# Editing a nanobody against an ABM domain-containing protein

A valine on a surface loop, offering both a hydrophobic side chain and a backbone open to hydrogen bonding, marks this site on an ABM domain-containing protein from Comamonadaceae. Helices flank it, and the binder is a nanobody (VHH). All structures and binding effects here are computed predictions, not experimental findings.

Target sequence: MREALQTLETHTRTEVGCLEFTFFQALSNPDAFVLIETFSSQEALDLHMRLPHTQAFFKAQLVIGVDVESLG

Starting nanobody: QVQLQESGGGLVQAGGSLRLSCAASGRTDSIMYMAWFRQTPGKEREFVAAIYLEIDSTLYADSVKGRLTISRGNAKNTVSLQMNVLKPDDTAVYYCAANVIEGNEPYRYWGQGTQVTVSS

Predicted structure:
């Protein structure tokens, strides 16, 4: 699981519209993660959701209990 | 291992149009997106436009939206930047860039740039 999150971070951070994309793991619950993400625009976020690395991550269904918070 | 060659720069009057082209060669199969950046002396390179080739989707800087259009060129691994209603503020060296991921590592390659000058 950690490797899949790190891969998504690396690929997403290379997107031209990505300003922040970081997973944080809970200290007392190693299966719980929070994602902090910031994109330069709604268009950049919409593009991110269509990109192959994002789609492959969700298709693999590897993550349970991740809360996503978008700041922007 | 990606080489980029820009073309099409030049001098144009304000309100005019110009079309830039960029051809990629080498290991082009791993290109995630191609993009245009621009730079004026003393400033950082500024994002202009990008196209994600696999899904044919584009992204633009707000300052150029509606005036500049990035598109896939006629030749494989070629992109174009159509520049309309040009302003003196568009004067810059325009750089083509290609972002790739190889072995889970990101790389960015740059062309040598082409000068665009917009006169009043």
């Amino acid at each position: 699981m950690r490797e899949a999150l790190q891969t998504l971070e690396t690929h997403t951070r290379t997107e031209v519209g990505c300003l922040e994309f970081t997973f944080f793991q809970a200290l007392s619950n190693p299966d719980a993660f929070v994602l902090i993400e910031t994109f330069s625009s709604q268009e950049a976020l919409d593009l991110h959701m269509r990109l192959p690395h994002t789609q492959a991550f969700f298709k693999a269904q590897l993550v349970i209990g991740v809360d996503v918070e978008s700041l922007g | 291992q990606v080489q980029l060659q820009e073309s099409g720069g030049g001098l144009v009057q304000a309100g005019g149009s110009l079309r830039l082209s960029c051809a990629a060669s080498g290991r082009t199969d791993s290109i995630m997106y191609m993009a245009w950046f621009r730079q004026t002396p003393g400033k950082e390179r500024e994002f202009v436009a990008a196209i994600y080739l696999e899904i044919d989707s584009t992204l633009y800087a707000d300052s150029v939206k509606g005036r500049l259009t990035i598109s896939r060129g006629n030749a494989k691994n070629t992109v174009s930047l159509q520049m309309n209603v040009l302003k003196p503020d568009d004067t810059a060296v325009y750089y083509c860039a290609a972002n790739v991921i190889e072995g889970n590592e990101p790389y960015r390659y740059w062309g040598q740039g082409t000068q665009v000058t917009v006169s009043s």

Numbering is sequential along each chain rather than by an antibody scheme. The nanobody's binding loops, CDR1 to CDR3, gather around that valine, target V16, and the nearby target T14. From the binder's framework, F47 rests on target V16 and K65 forms a salt bridge with target E43. Each round edits the baseline, the best nanobody so far.

## Round 1: Y52→F

Binder Y52, in CDR2, hydrogen-bonds to the backbone of target V16 and lies against target L47 and L51. With phenylalanine, predicted binding is about the same, so the baseline stays.

The ring still meets both leucines. Binder L59 leaves target V16, but binder Y33 and N99 gain hydrogen bonds to the target backbone and binder P106 reaches target T10, perhaps offsetting the lost hydroxyl.

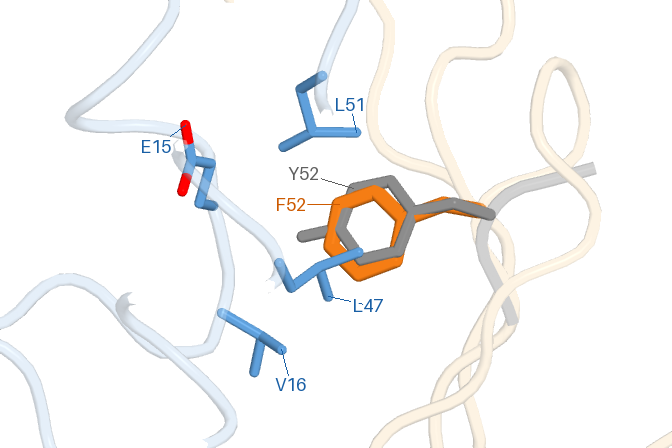
Y52→F, with the old side chain in gray, the new one in orange, and target E15, V16, L47 and L51 in blue. Throughout, dashed lines are the polar contacts of just the one model drawn; only those that persist from model to model count as bonds in the text.

## Round 2: E54→S

E54, in CDR2, only grazes target P52. The serine variant is expected to bind about as well and is not kept. Its contact is just as faint, suggesting that the charge contributes little.

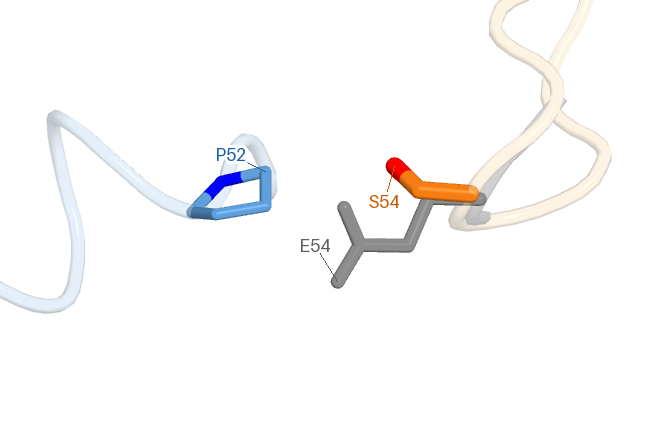
E54→S beside target P52.

## Round 3: Y33→K and L59→V

Y33, in CDR1, hydrogen-bonds to the backbone of target T14 and covers target E15 and V16. L59, in CDR2, touches target V16, E43 and A44. The pair is predicted to bind far worse.

No reliable bound arrangement emerges. Trading a flat ring for a flexible charge and shortening the leucine could each weaken packing around target V16.

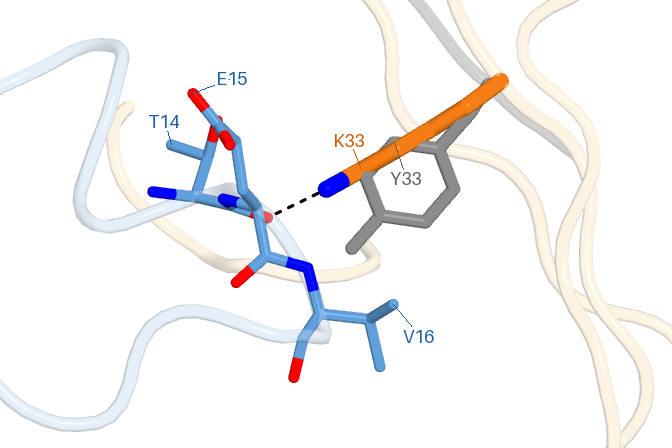
Y33→K with target T14, E15 and V16.

## Round 4: Y33→Q and I101→S

Binder Y33, lying along target T14 to V16, changes together with CDR3's I101, which contacts target H11 and T14. The result is expected to be a weaker binder.

Its placement is uncertain. Both replacements are smaller and polar, so lost hydrophobic surface is a plausible cause.

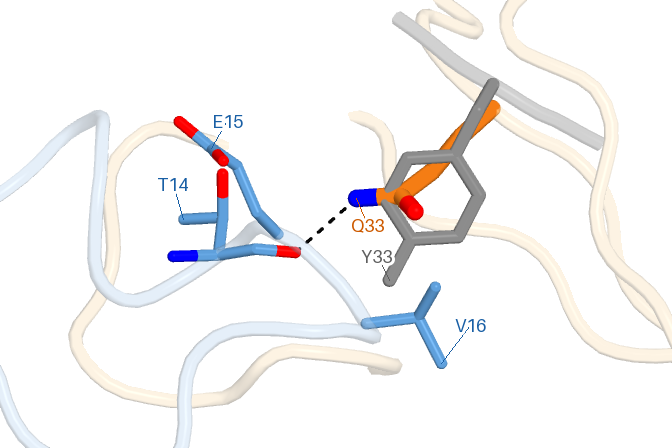
Y33→Q near target T14, E15 and V16.

## Round 5: Y33→I and I101→L

The ring over target E15 and V16 becomes aliphatic, and the isoleucine against target H11 and T14 becomes its isomer. Predicted binding is worse.

There are no trustworthy contacts to inspect. Since both new residues are hydrophobic, shape probably matters too at one or both positions.

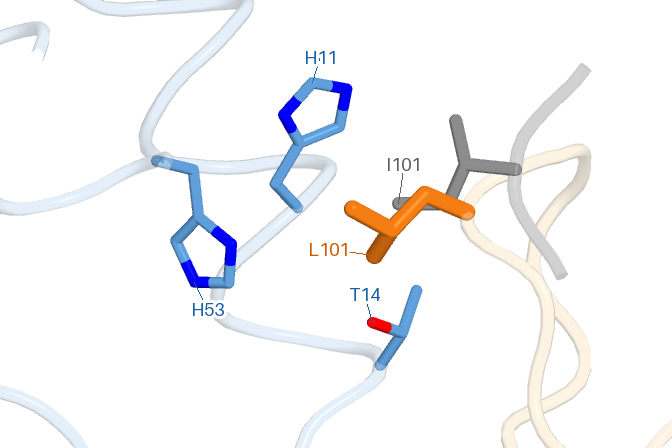
I101→L with target H11, T14 and H53.

## Round 6: L59→H and I101→S

Binder L59 sits against target V16, E43 and A44, and binder I101 against target H11 and T14. Replacing both gives what is expected to be a far weaker binder.

The nanobody finds no convincing position. Making these separate nonpolar contacts more polar may loosen both sides of the interface at once.

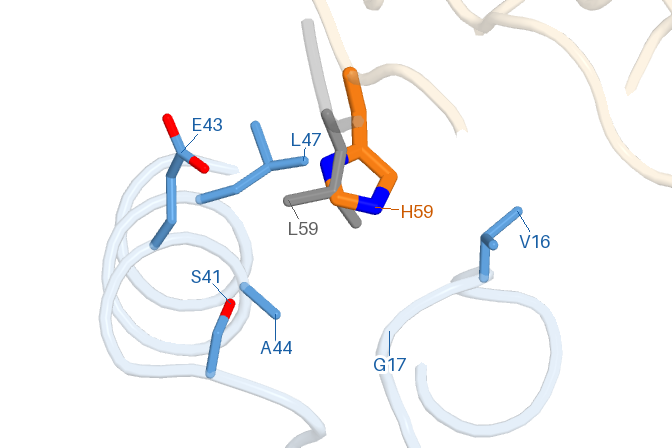
L59→H among target V16, E43, A44 and L47.

## Round 7: N104→Y and P106→I

In CDR3, N104 brushes target T7 and T10, while P106 rests on target T14. This variant is predicted to bind worse.

Its geometry is unresolved. The added bulk may fit poorly against the target helix or reshape the binder loop.

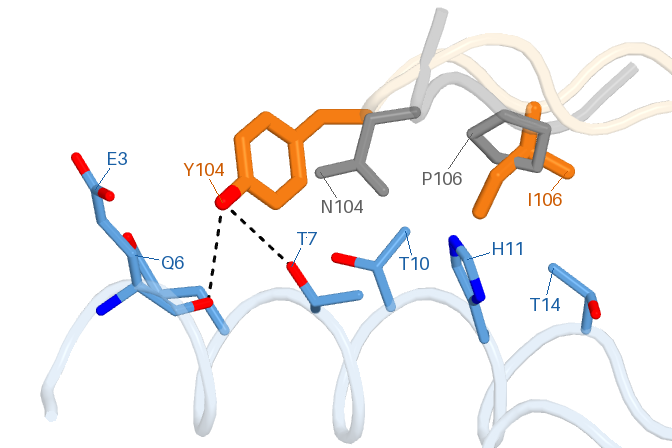
N104→Y and P106→I along target T7, T10, H11 and T14.

## Round 8: P106→D

Here the proline on target T14 changes alone. Predicted binding hardly moves, and the starting design remains the baseline.

Aspartate keeps the contact with target T14. Proline itself therefore seems dispensable, and its loss alone is unlikely to explain round 7.

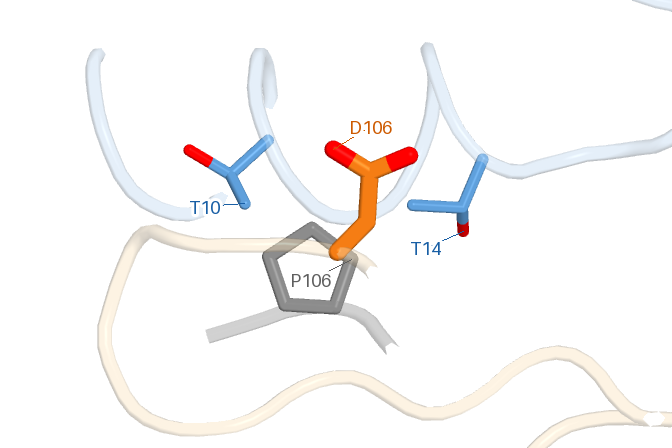
P106→D beside target T10 and T14.

## Round 9: S57→Y

S57, in CDR2, makes glancing contact with target L47 and R50. With tyrosine there, the nanobody is expected to be a weaker binder.

The complex cannot be modelled with confidence, but a large ring may not fit where serine does.

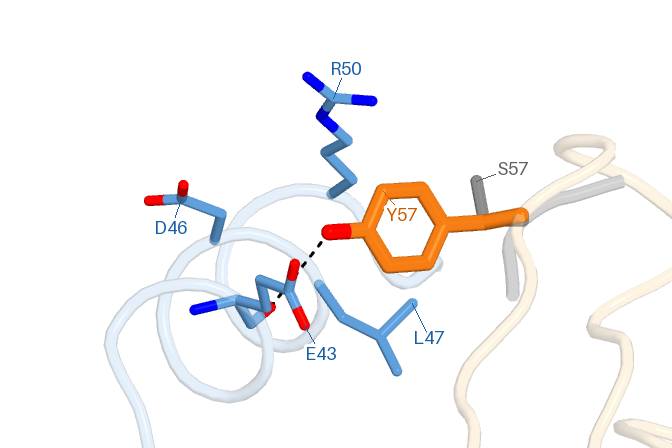
S57→Y with target E43, D46, L47 and R50.

## Round 10: E105→I

E105, in CDR3, has no consistent contact with the target. The variant is predicted to bind better and becomes the baseline.

Isoleucine makes no steady contact either. Binder N99 now meets target T14, while binder P106 leaves that residue and binder L59 leaves target V16. These shifts do not explain the gain, which may come indirectly from loop shape or the removed charge.

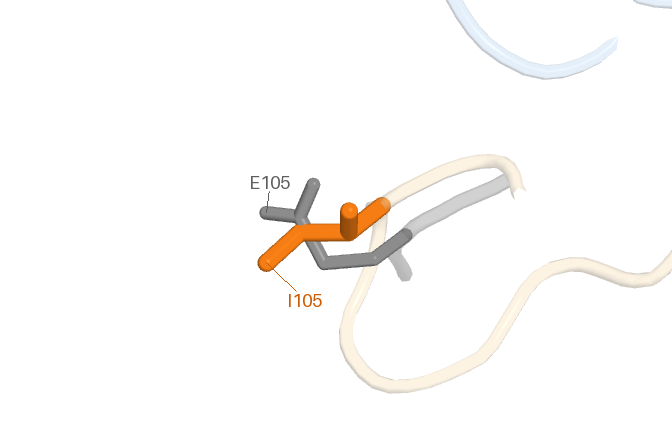
E105→I, with no target residue close enough to be drawn.

## Round 11: Y52→R and L59→I

Binder Y52 links the backbone of target V16 with target L47 and L51, and binder L59 touches target E43 and A44. Together, the edits are expected to make a far weaker binder.

No dependable complex results. Arginine would bring a charge toward the target leucines, and isoleucine branches closer to the backbone than leucine does, so either could disturb the fit.

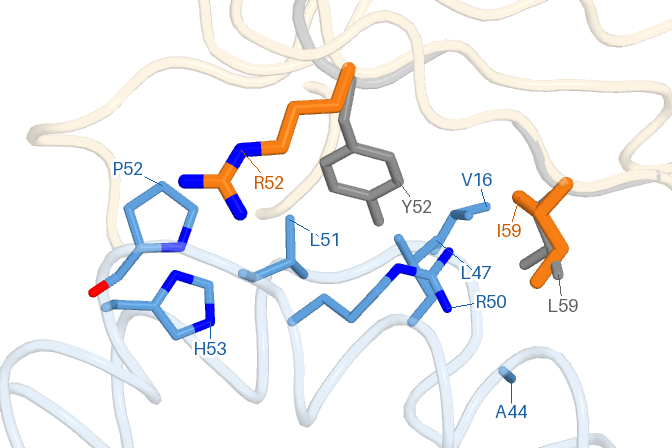
Y52→R and L59→I, laid onto the earlier design's pose, near target V16, A44, L47 and L51.

## Round 12: S57→G and N99→A

Binder S57 skims target L47 and R50, and N99, in CDR3, leans on target T14. The trimmed design is predicted to bind better, and both edits join the baseline.

The new residues touch those same partners only lightly, but CDR1's M32 gains contact with target H11 and H53. Smaller side chains may let the loops settle more closely, though neither edit can be credited alone.

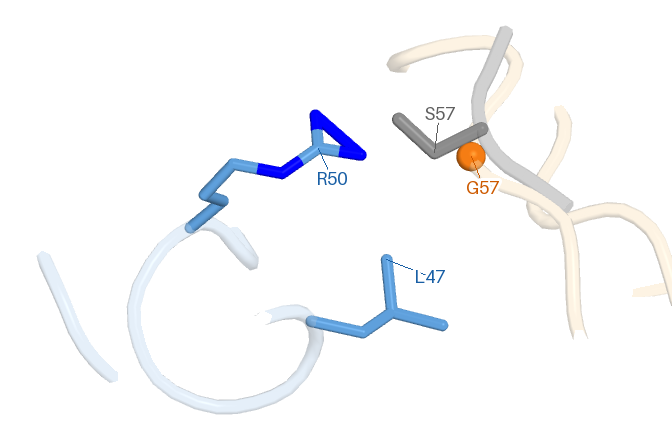
S57→G beside target L47 and R50.

## Round 13: I55→L and L59→F

I55, in CDR2, contacts target R50, L51 and P52, while binder L59 meets target E43 and A44. The prediction is for far worse binding.

Binder F59 adds target V16 and G17 to its contacts, yet binder L55 loses target R50, binder M32 loses target H11, and binder Y52 loses target E15. A local gain may thus come at the expense of the wider fit.

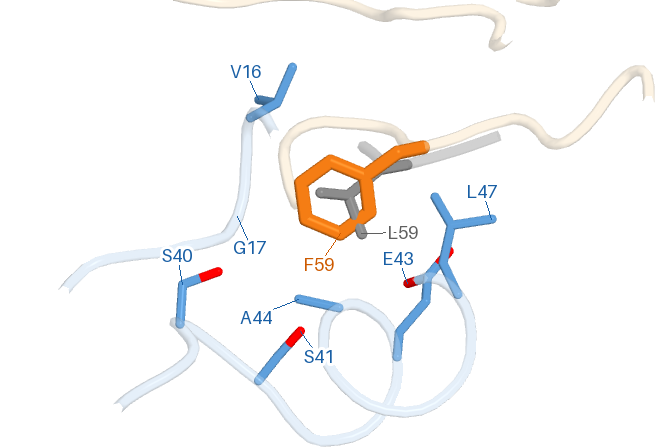
L59→F among target V16, G17, E43 and A44.

## Round 14: A50→R and I55→D

A50, in CDR2, just reaches target V16, and binder I55 lies along target R50 to P52. This charged pair is predicted to bind far worse.

Where it would sit is unclear. Arginine could crowd target V16, and aspartate seems a poor partner for nonpolar target L51 and P52, despite the positive charge next door.

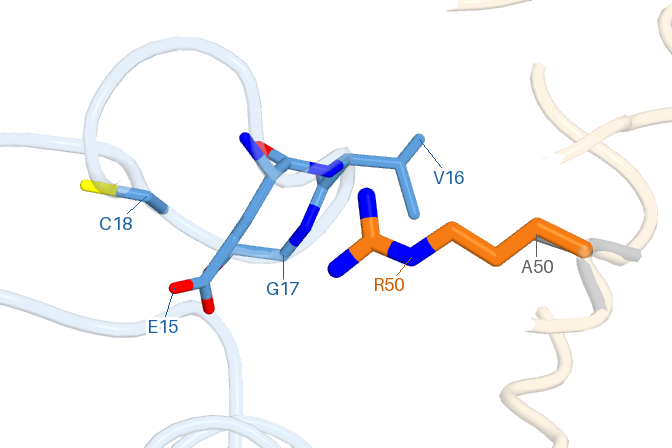
A50→R, laid onto the earlier design's pose, with target E15, V16, G17 and C18.

## Round 15: A99→G and I101→T

Binder A99 lightly touches target T14, and binder I101 now spans target T10, H11 and T14. A far weaker binder is expected from these edits.

The new contacts cannot be read reliably. Glycine may make CDR3 too flexible, while threonine puts a hydroxyl into a previously nonpolar side chain.

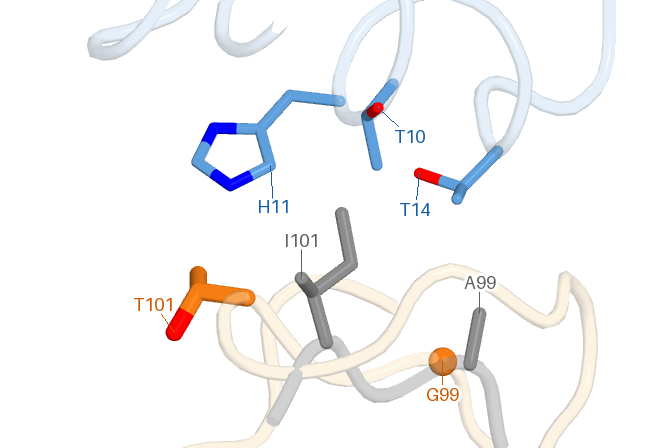
A99→G and I101→T near target T10, H11 and T14.

## Round 16: Y33→W and I101→V

Binder Y33 hydrogen-bonds to the backbone of target T14 and lies over target T14 to V16. Binder I101 contacts target T10, H11 and T14. The variant is expected to be a stronger binder, and both edits are kept.

Binder W33 preserves the hydrogen bond and the packing on target E15 and V16, while binder V101 retains target H11 and T14. Binder M32 gains target E15, and binder L59 gains target L47. A broader ring paired with a compact hydrophobic residue may fit more snugly, but their separate contributions are unknown.

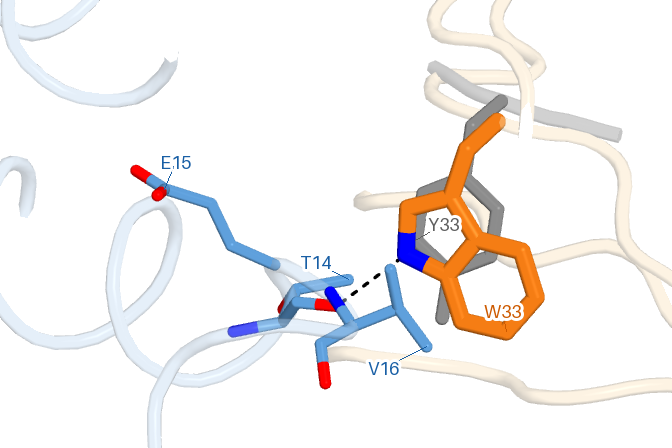
Y33→W with target T14, E15 and V16.

## The resulting design

The best design carries Y33→W, S57→G, N99→A, I101→V and E105→I. It is predicted to bind far better than the starting nanobody, and its interface is modelled with confidence.

Final sequence: QVQLQESGGGLVQAGGSLRLSCAASGRTDSIMWMAWFRQTPGKEREFVAAIYLEIDGTLYADSVKGRLTISRGNAKNTVSLQMNVLKPDDTAVYYCAAAVVEGNIPYRYWGQGTQVTVSS

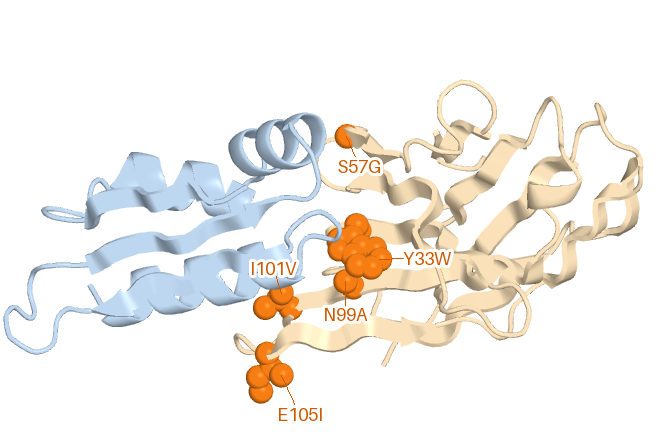
The whole final complex, with the target in pale blue, the binder in pale orange and the side chains that differ from the start as orange spheres.

## What this target wants from a binder

The predictions favor aromatic residues that cover the target's T14 to V16 stretch and hydrogen-bond to its backbone. Binder W33 and Y52 do both, although phenylalanine is tolerated at position 52. Binder M32, F47 and K65, never edited, add packing and a salt bridge to target E43.

Around that center, the predictions favor hydrophobic side chains of particular shapes: binder I55 against target R50 and L51, binder L59 against target E43, A44 and L47, and valine or isoleucine at binder position 101 against target H11 and T14. Small residues at binder positions 57 and 99 are favored as a pair, as is isoleucine over glutamate at 105.

On the binder, they argue against a bulky ring at 57 and, more tentatively because these edits came in pairs, against nonaromatic residues at 33, charges at 50, 52 or 55, polar residues at 101, added bulk at 104 and 106, and replacing L59.